The binder covers a largely helical surface of a bacterial mitomycin resistance protein, where lysine, arginine and glutamate side chains lie alongside a few leucines. It is an antibody Fv with a heavy chain (HC) and a light chain (LC).

Target sequence: MAASIEISSLKRAGNLQDLISVGPATLRDFELLGIRSVAQLAKSNPSKMYRRLCELTGETQDICCLDVFQAAVAQARSPRLAPEKSVWWYWSRKRKARRGKA

Starting design: VH: EVQLVQSGAEVKKPGESLKISCKGSGYDFTSDAIGWVRQMPGKGLEWMGIISPFQSVTRYSPSFQGQVTISADKSITTAYLQWSSLKASDTAMYYCARVDIETSFDYWGQGTLVTVSS VL: DIVMTQTPLSSPVTLGQPASISCRSSQSLLFLDEFEDLSWLQQRPGQPPRLLIYDASKRFSGVPDRFSGSGAGTDFTLKISRVEAEDVGVYYCMQNLLHPYTFGGGTKVEIK

Backbone model:
């Protein structure tokens, strides 16, 4: 039986792989960015993460990487996050709505 | 407190090799990049390149690509700038700086003066 | 490459009076309609550069509030509201939007 940490509210979002919208590709991006914990992620700016990823890979990344980062950071910052904000397409729609106002 | 401590001044002759160092402390070294900046005597600042130490990913300014090597050893929280064959035109002050994802070039080393002369 | 042009080259200032330094970039520094990739650095005589302002207007930790940054797009300004003796040095703007990162030519602030 694998030991589970019963009082994990302090560690509740301590595993990056447990974040909604975060798959294997995003976990590899976090490694490249030097983000190894939910605590680090909570302190990060998604847009600056996206810029750094493009810089380190040497190419413009798909913009939905930004939307995933938004969802991941929001979860890291708020244990009681509204469920719709944990999915990357919520952030995609918000971003597109913002640009459409120009 | 965040500190970047650079190796001491160097006096070299053209054609010699050199490796200077920048040791970071007071923060998670692998979570932030290190940039190298040249300041030639009496001149302004020039960005040379950046390294992300966790994966040792480097990017160079085109002006310095192939002229220097940037590297890091995360086990001793140290970044390096290296020449295989120095030129007199390499005489300058060399700075390392932490390139934080939020604030960018926020903490700077004290500088390493490199003098290359015959 | 993004060209950064600073004016003036030299700014002699009476102690206690304001100073204003201009930086112009050859293209917009706005990233994702969200922040400007423009920093201001101070280099006192014989010292390494020191970050004053990032994202065009955000003061870095420990920087006195007499330093302020403003501007958007391609035109940016650093202001020192009351110049003190310790403010003597060269001030650089820097863009970190695109590689290669580039600096302005510098503005020397000195007491007249």
């Amino acid at each position: 039986m694998a030991a589970s940490i019963e009082i994990s509210s302090l560690k509740r979002a301590g595993n990056l792989q447990d974040l909604i919208s975060v798959g294997p590709a995003t976990l590899r991006d976090f490694e490249l960015l030097g983000i190894r914990s939910v605590a680090q992620l909570a302190k990060s700016n998604p847009s600056k993460m996206y810029r750094r990823l493009c810089e380190l890979t040497g190419e413009t990344q798909d913009i939905c990487c930004l939307d995933v980062f938004q969802a991941a950071v929001a979860q890291a910052r708020s244990p009681r996050l509204a469920p719709e904000k944990s999915v990357w397409w919520y952030w995609s729609r918000k971003r597109k709505a913002r640009r459409g106002k120009a | 407190e965040v500190q970047l401590v650079q190796s001491g001044a160097e006096v070299k002759k053209p054609g010699e090799s050199l490796k200077i160092s920048c040791k970071g402390s007071g923060y998670d070294f692998t979570s932030d990049a290190i940039g190298w900046v040249r300041q030639m005597p009496g001149k302004g600042l020039e960005w040379m390149g950046i390294i992300s130490p966790f994966q040792s990913v480097t990017r160079y300014s085109p002006s310095f690509q192939g002229q220097v090597t940037i590297s890091a050893d995360k086990s001793i929280t140290t970044a390096y700038l290296q020449w295989s064959s120095l030129k007199a035109s390499d005489t300058a002050m060399y700075y390392c700086a932490r390139v934080d994802i939020e604030t960018s070039f926020d903490y700077w080393g004290q500088g390493t003066l490199v003098t290359v002369s015959s | 490459d993004i060209v950064m042009t600073q004016t003036p080259l030299s700014s002699p200032v009476t102690l206690g009076q304001p100073a204003s330094i201009s930086c112009r970039s050859s293209q917009s520094l706005l990233f994702l309609d969200e922040f400007e990739d423009l920093s201001w650095l101070q280099q006192r005589p014989g010292q390494p550069p020191r970050l004053l302002i990032y994202d065009a207007s955000k003061r870095f930790s420990g920087v006195p509030d007499r330093f302020s940054g403003s501007g958007a797009g391609t035109d940016f300004t650093l202001k020192i509201s009351r110049v003190e003796a310790e403010d003597v040095g060269v001030y650089y703007c820097m863009q970190n939007l695109l590689h290669p990162y580039t600096f302005g030519g510098g503005t020397k602030v000195e007491i007249k």

Numbering runs sequentially along each chain, and residues without an HC or LC label belong to the target. Initially, the first two HC loops meet E31, L32, R36, Q40 and the region around L56, while the third joins the LC loops along the helix from S47 to E55.

Nothing is measured experimentally: structures are predicted, and each outcome is the model's judgement of the interface. Every mutant is built on and compared with the incumbent, the best design so far.

## Mutant 1: LC F31

The substitution is F to Y at LC position 31, in CDR-L1, where the phenylalanine rests against Y50 and R51. The mutant ranks higher and becomes the incumbent. The tyrosine lies against S47 and R51, and HC V57 gains contact with L32, although hydrogen bonds from LC N96 and LC H99 disappear. These mixed changes offer no clear explanation.

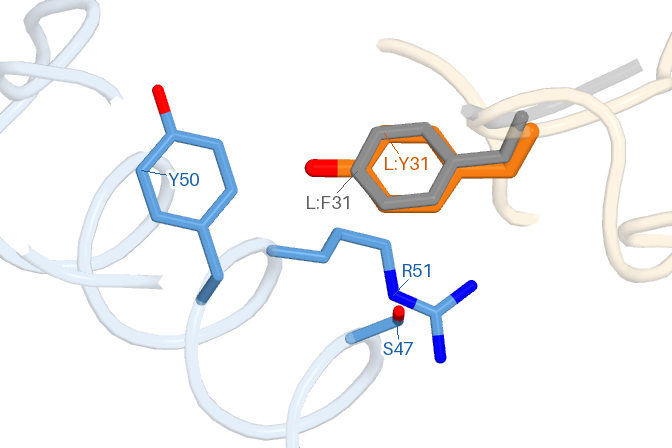
F (gray) to Y (orange) at LC position 31, with target S47, Y50 and R51 in blue. The close-ups each come from a single predicted structure, whose polar contacts are dashed; the description keeps to bonds found in a majority of the models.

## Mutant 2: LC D55

In CDR-L2, D to Q at LC position 55 replaces a salt-bridge partner of K48. This mutant ranks far lower, and the model cannot place it confidently. Glutamine can form hydrogen bonds but is neutral, suggesting that the charge matters.

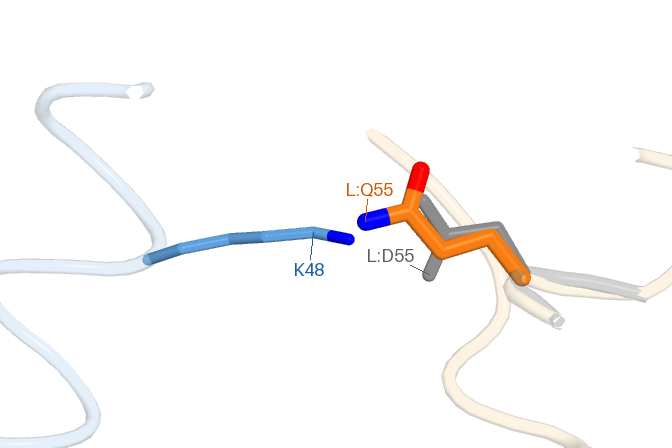
D to Q at LC position 55, laid onto the incumbent's pose beside target K48.

## Mutant 3: HC V99

V to W at HC position 99 alters a CDR-H3 residue whose backbone hydrogen-bonds to R52. The result underperforms in silico. Tryptophan leans on R52 without that bond, and hydrogen bonds from HC S31 to Q40 and from HC S52 to L32 are lost. Its bulk probably shifts the neighbouring loops.

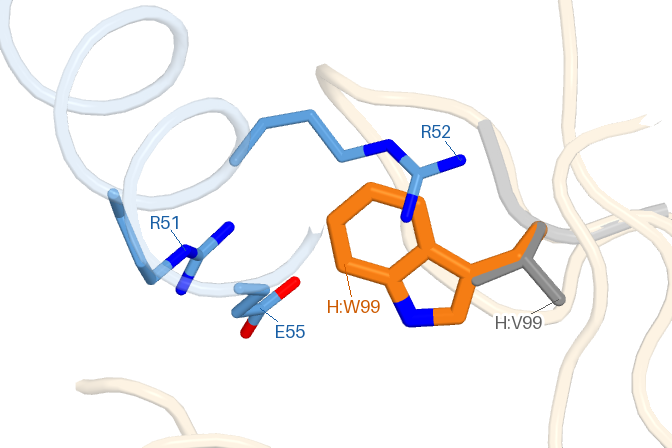
V to W at HC position 99, with target R51, R52 and E55.

## Mutant 4: HC S31

The CDR-H1 serine that hydrogen-bonds to Q40 and the G34 backbone changes with S to L at HC position 31. This design ranks lower. Leucine touches both residues but cannot hydrogen-bond through its side chain, a likely cost. HC S52 and HC V57 also lose their contacts with L32.

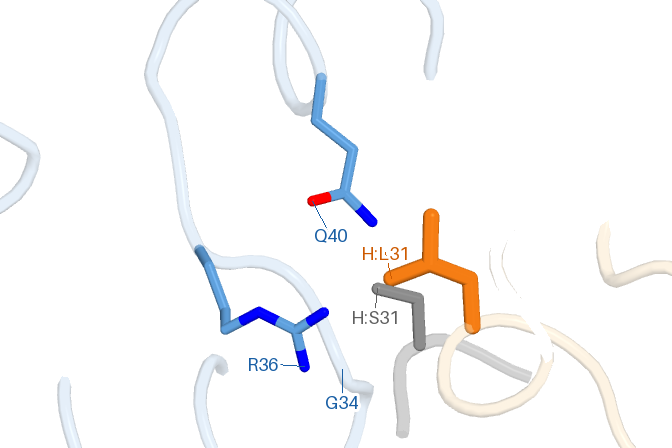
S to L at HC position 31, with target G34, R36 and Q40.

## Mutant 5: LC F35

F to T at LC position 35 replaces a CDR-L1 ring lying across S47, K48 and R51. In silico, the mutant underperforms by a wide margin. No reliable binding arrangement emerges, perhaps because threonine is too small to cover the nonpolar stems of the lysine and arginine.

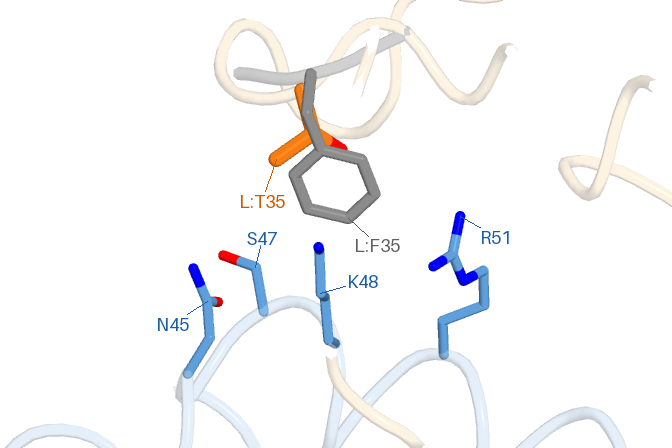
F to T at LC position 35, with target N45, S47, K48 and R51.

## Mutant 6: HC D100

In CDR-H3, D to N at HC position 100 neutralises a residue whose backbone hydrogen-bonds to R52. The ranking hardly moves, and the incumbent stays. Asparagine only grazes R52, while LC N96 and LC H99 regain hydrogen bonds to R51 and E55. These changes may offset one another.

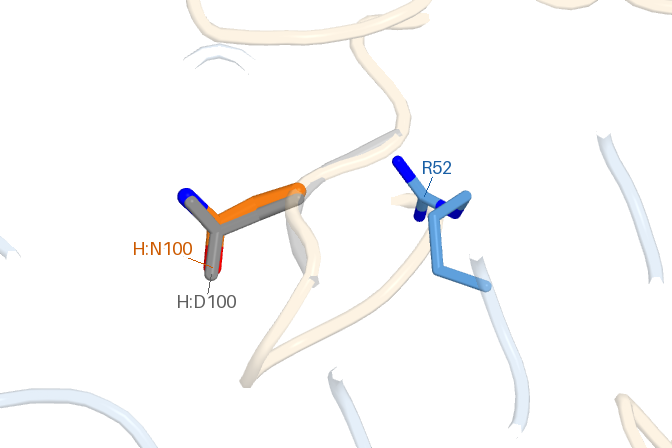
D to N at HC position 100, with target R52.

## Mutant 7: LC Y31

Y to D at LC position 31 exchanges the ring against S47 and R51 for a short acid. The design ranks far below the incumbent, and its placement is uncertain. Although aspartate could in principle pair with R51, this site appears to need the broad surface of a ring.

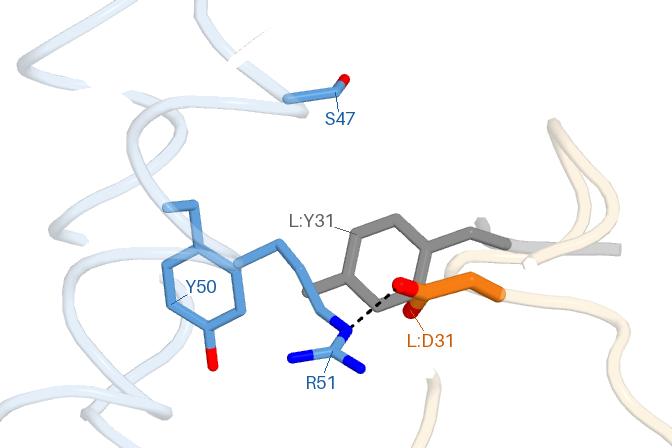
Y to D at LC position 31, with target S47, Y50 and R51.

## Mutant 8: LC D55

With D to L at LC position 55, a hydrophobic side chain replaces the acid paired with K48. The mutant underperforms heavily in silico and has no dependable pose. Leucine branches like aspartate, so shape alone seems unable to stand in for the salt bridge.

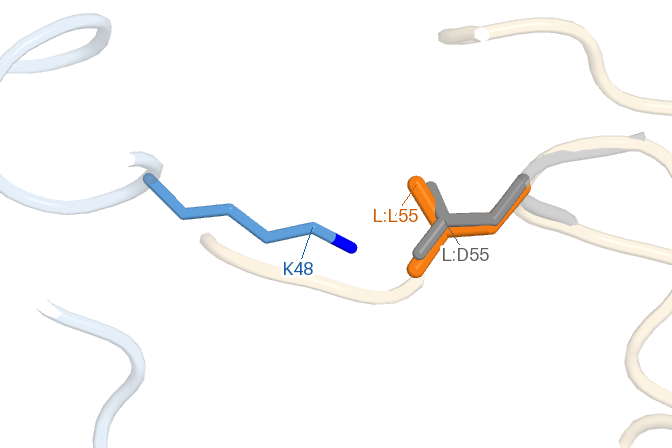
D to L at LC position 55, superimposed on the incumbent's pose beside target K48.

## Mutant 9: HC S31

S to R at HC position 31 puts a long, positive side chain where serine bonds to G34 and Q40. It ranks far lower, leaving no trustworthy contacts to inspect. Crowding would fit both this result and that of leucine, and repulsion from nearby R36 may add to it.

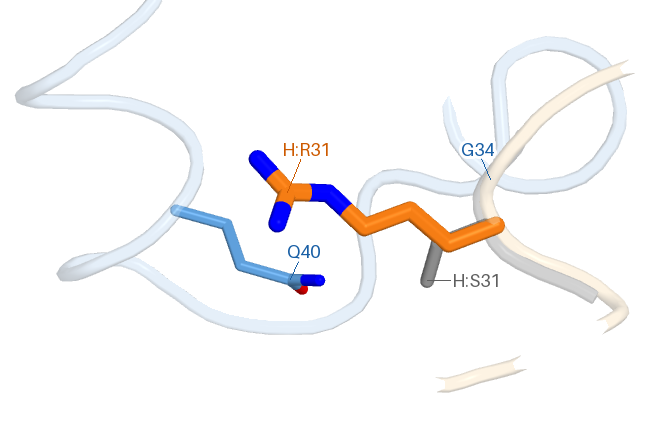
S to R at HC position 31, with target G34 and Q40.

## Mutant 10: HC E102

E to M at HC position 102 changes a CDR-H3 residue that meets K48 through packing, a salt bridge and a backbone hydrogen bond. The mutant outperforms the incumbent in silico and replaces it. Methionine gives up the salt bridge, keeps the other contacts and reaches S44 and N45. The wider packing plausibly outweighs the lost charge, especially with LC D55 still available to K48.

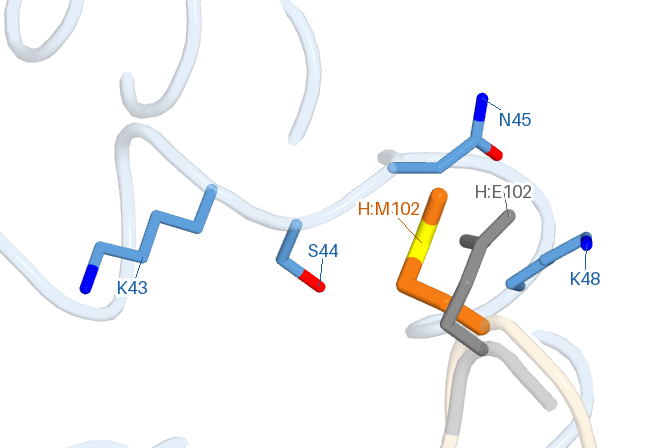
E to M at HC position 102, with target K43, S44, N45 and K48.

## Mutant 11: HC I101

Next door, I to L at HC position 101 reshapes a side chain nestled against L33, K48 and R52. The two designs rank about level, so isoleucine stays. Leucine touches K48, M49 and R52, apparently trading one hydrophobic contact for a comparable one.

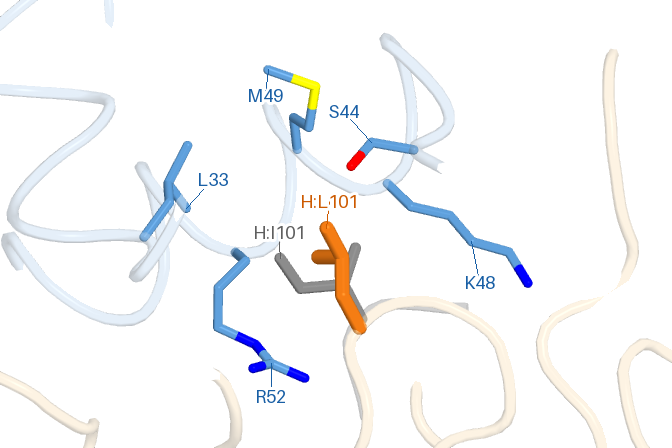
I to L at HC position 101, with target L33, S44, K48, M49 and R52.

## Mutant 12: HC V99

V to E at HC position 99 introduces an acid where the backbone bonds to R52. The ranking is essentially unchanged, and the substitution is not kept. The backbone bond persists, but no salt bridge forms. Unlike tryptophan, glutamate seems to fit without disturbing the main chain.

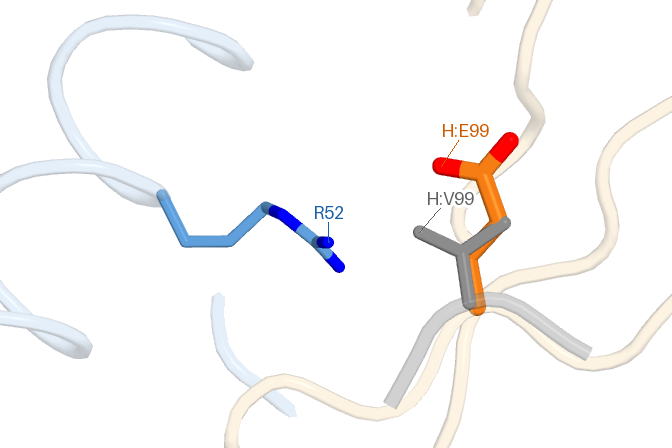
V to E at HC position 99, with target R52.

## Mutant 13: LC Y101

In CDR-L3, Y to N at LC position 101 replaces a tyrosine that touches and hydrogen-bonds to E55. The mutant roughly ties with the incumbent, which is retained. Asparagine makes no lasting target contact, while HC T30 gains a backbone hydrogen bond to R36. The tyrosine's contribution may be small or compensated.

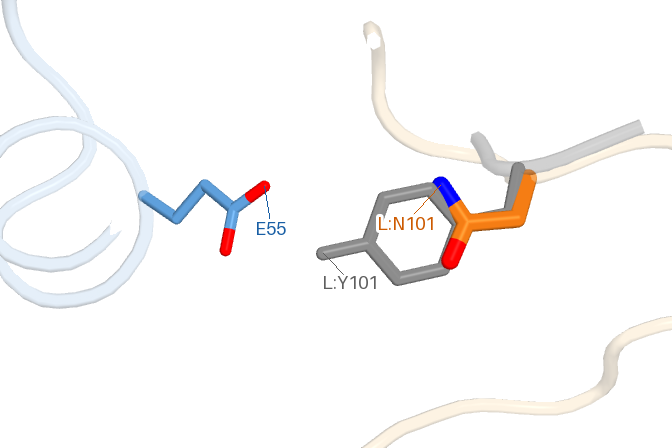
Y to N at LC position 101, with target E55.

## Mutant 14: LC H99

H to L at LC position 99 alters another CDR-L3 residue resting on E55. This design ranks far higher and takes over as incumbent. Leucine also rests on E55, and HC R59 loses hydrogen bonds to the L56 and T57 backbones. Leucine may suit the glutamate's nonpolar stem, but the contacts do not explain so large a gain.

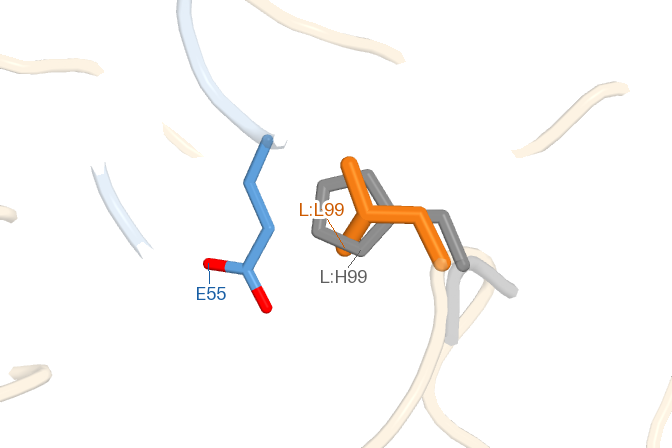
H to L at LC position 99, with target E55.

## Mutant 15: HC V57

V to L at HC position 57 lengthens a CDR-H2 side chain touching L32 and L56. Little changes in the ranking, and valine remains. Leucine additionally reaches T57, but HC Q55 loses its hydrogen bond to E31, possibly cancelling any benefit.

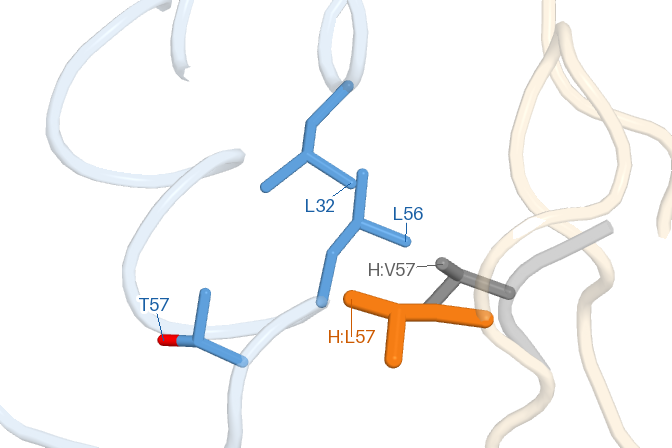
V to L at HC position 57, with target L32, L56 and T57.

## Mutant 16: LC D55

D to Y at LC position 55 offers K48 an aromatic ring in place of its salt-bridge partner. The mutant ranks far lower, with no convincing placement on the target. As with glutamine and leucine, the missing negative charge is the simplest explanation.

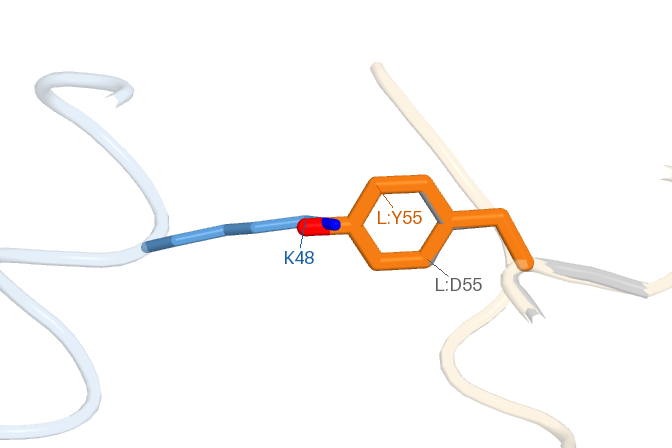
D to Y at LC position 55, overlaid on the incumbent's pose beside target K48.

## Mutant 17: LC Y31

Y to F at LC position 31 restores the starting residue where tyrosine now touches S47 and R51 and hydrogen-bonds to the R51 backbone. The designs rank about equally, and tyrosine is kept. Phenylalanine preserves the packing, although that bond and the one from LC N96 to R51 are absent. The hydroxyl's earlier advantage may therefore depend on the surrounding sequence.

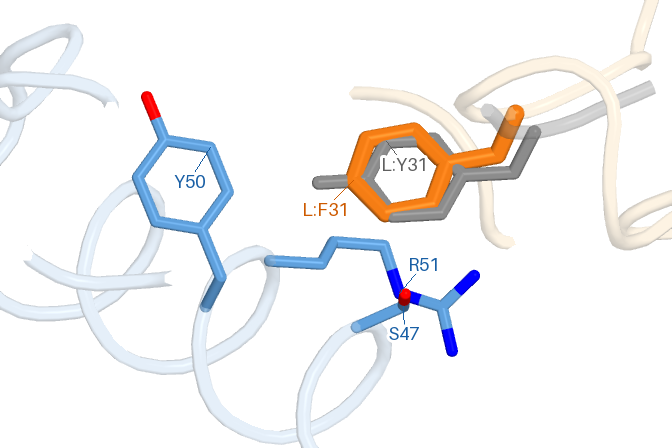
Y to F at LC position 31, with target S47, Y50 and R51.

## Mutant 18: HC I101

I to F at HC position 101 places a ring where isoleucine contacts L33, K48, M49 and R52. The mutant underperforms in silico and is set aside. Phenylalanine reaches I35 and S44 and keeps the other contacts except L33. Since leucine is tolerated without touching L33, the ring's size or shape is the likelier problem.

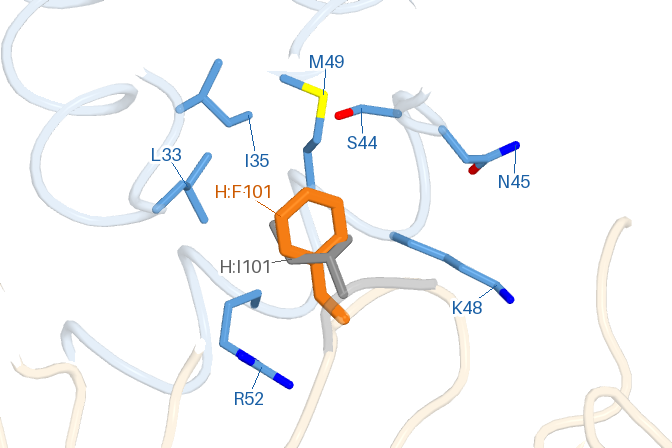
I to F at HC position 101, with target L33, I35, S44, N45, K48, M49 and R52.

## The resulting design and the target's preferences

The best design overall is mutant 14, which carries F to Y at LC position 31, E to M at HC position 102 and H to L at LC position 99. It ranks far higher than the start, and its interface is predicted with confidence.

Final design: VH: EVQLVQSGAEVKKPGESLKISCKGSGYDFTSDAIGWVRQMPGKGLEWMGIISPFQSVTRYSPSFQGQVTISADKSITTAYLQWSSLKASDTAMYYCARVDIMTSFDYWGQGTLVTVSS VL: DIVMTQTPLSSPVTLGQPASISCRSSQSLLYLDEFEDLSWLQQRPGQPPRLLIYDASKRFSGVPDRFSGSGAGTDFTLKISRVEAEDVGVYYCMQNLLLPYTFGGGTKVEIK

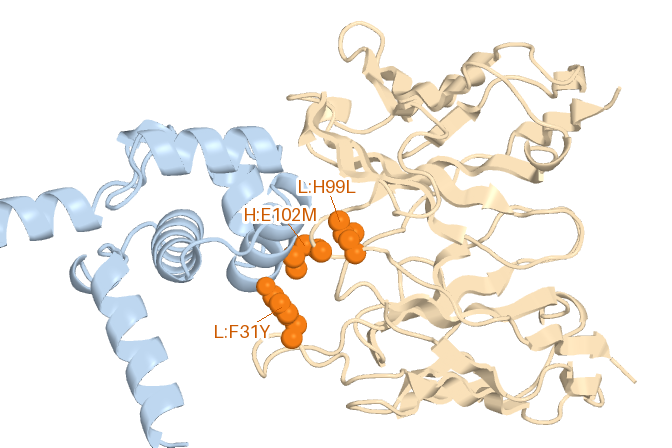
The whole final complex, with the target pale blue, the binder pale orange and side chains that differ from the start as orange spheres.

The predictions favor a binder that covers the helix around S47, K48 and R51 with aromatic rings and a well-placed acid. That means aspartate at LC 55, phenylalanine at LC 35, and tyrosine or phenylalanine at LC 31. Alongside these, they favor nonaromatic hydrophobic side chains: methionine at HC 102 against S44 and N45, leucine at LC 99 against E55, and isoleucine or leucine at HC 101. A small, polar serine is preferred at HC 31, although its hydrogen bonds are not among the final contacts.

HC 57, HC 100 and LC 101 each tolerate the one alternative tried, and HC 99 accepts valine or glutamate with its backbone bond intact. The modelled salt bridges from HC D28 to R36 and from LC D37 to R51 remain untested.

The predictions disfavor an uncharged LC 55, small polar replacements for the CDR-L1 rings, larger side chains at HC 31 and bulky aromatics at HC 99 or HC 101. They also favor judging each salt bridge separately: K48 appears to need its acid at LC 55, yet the interface fares better with methionine than with glutamate at HC 102.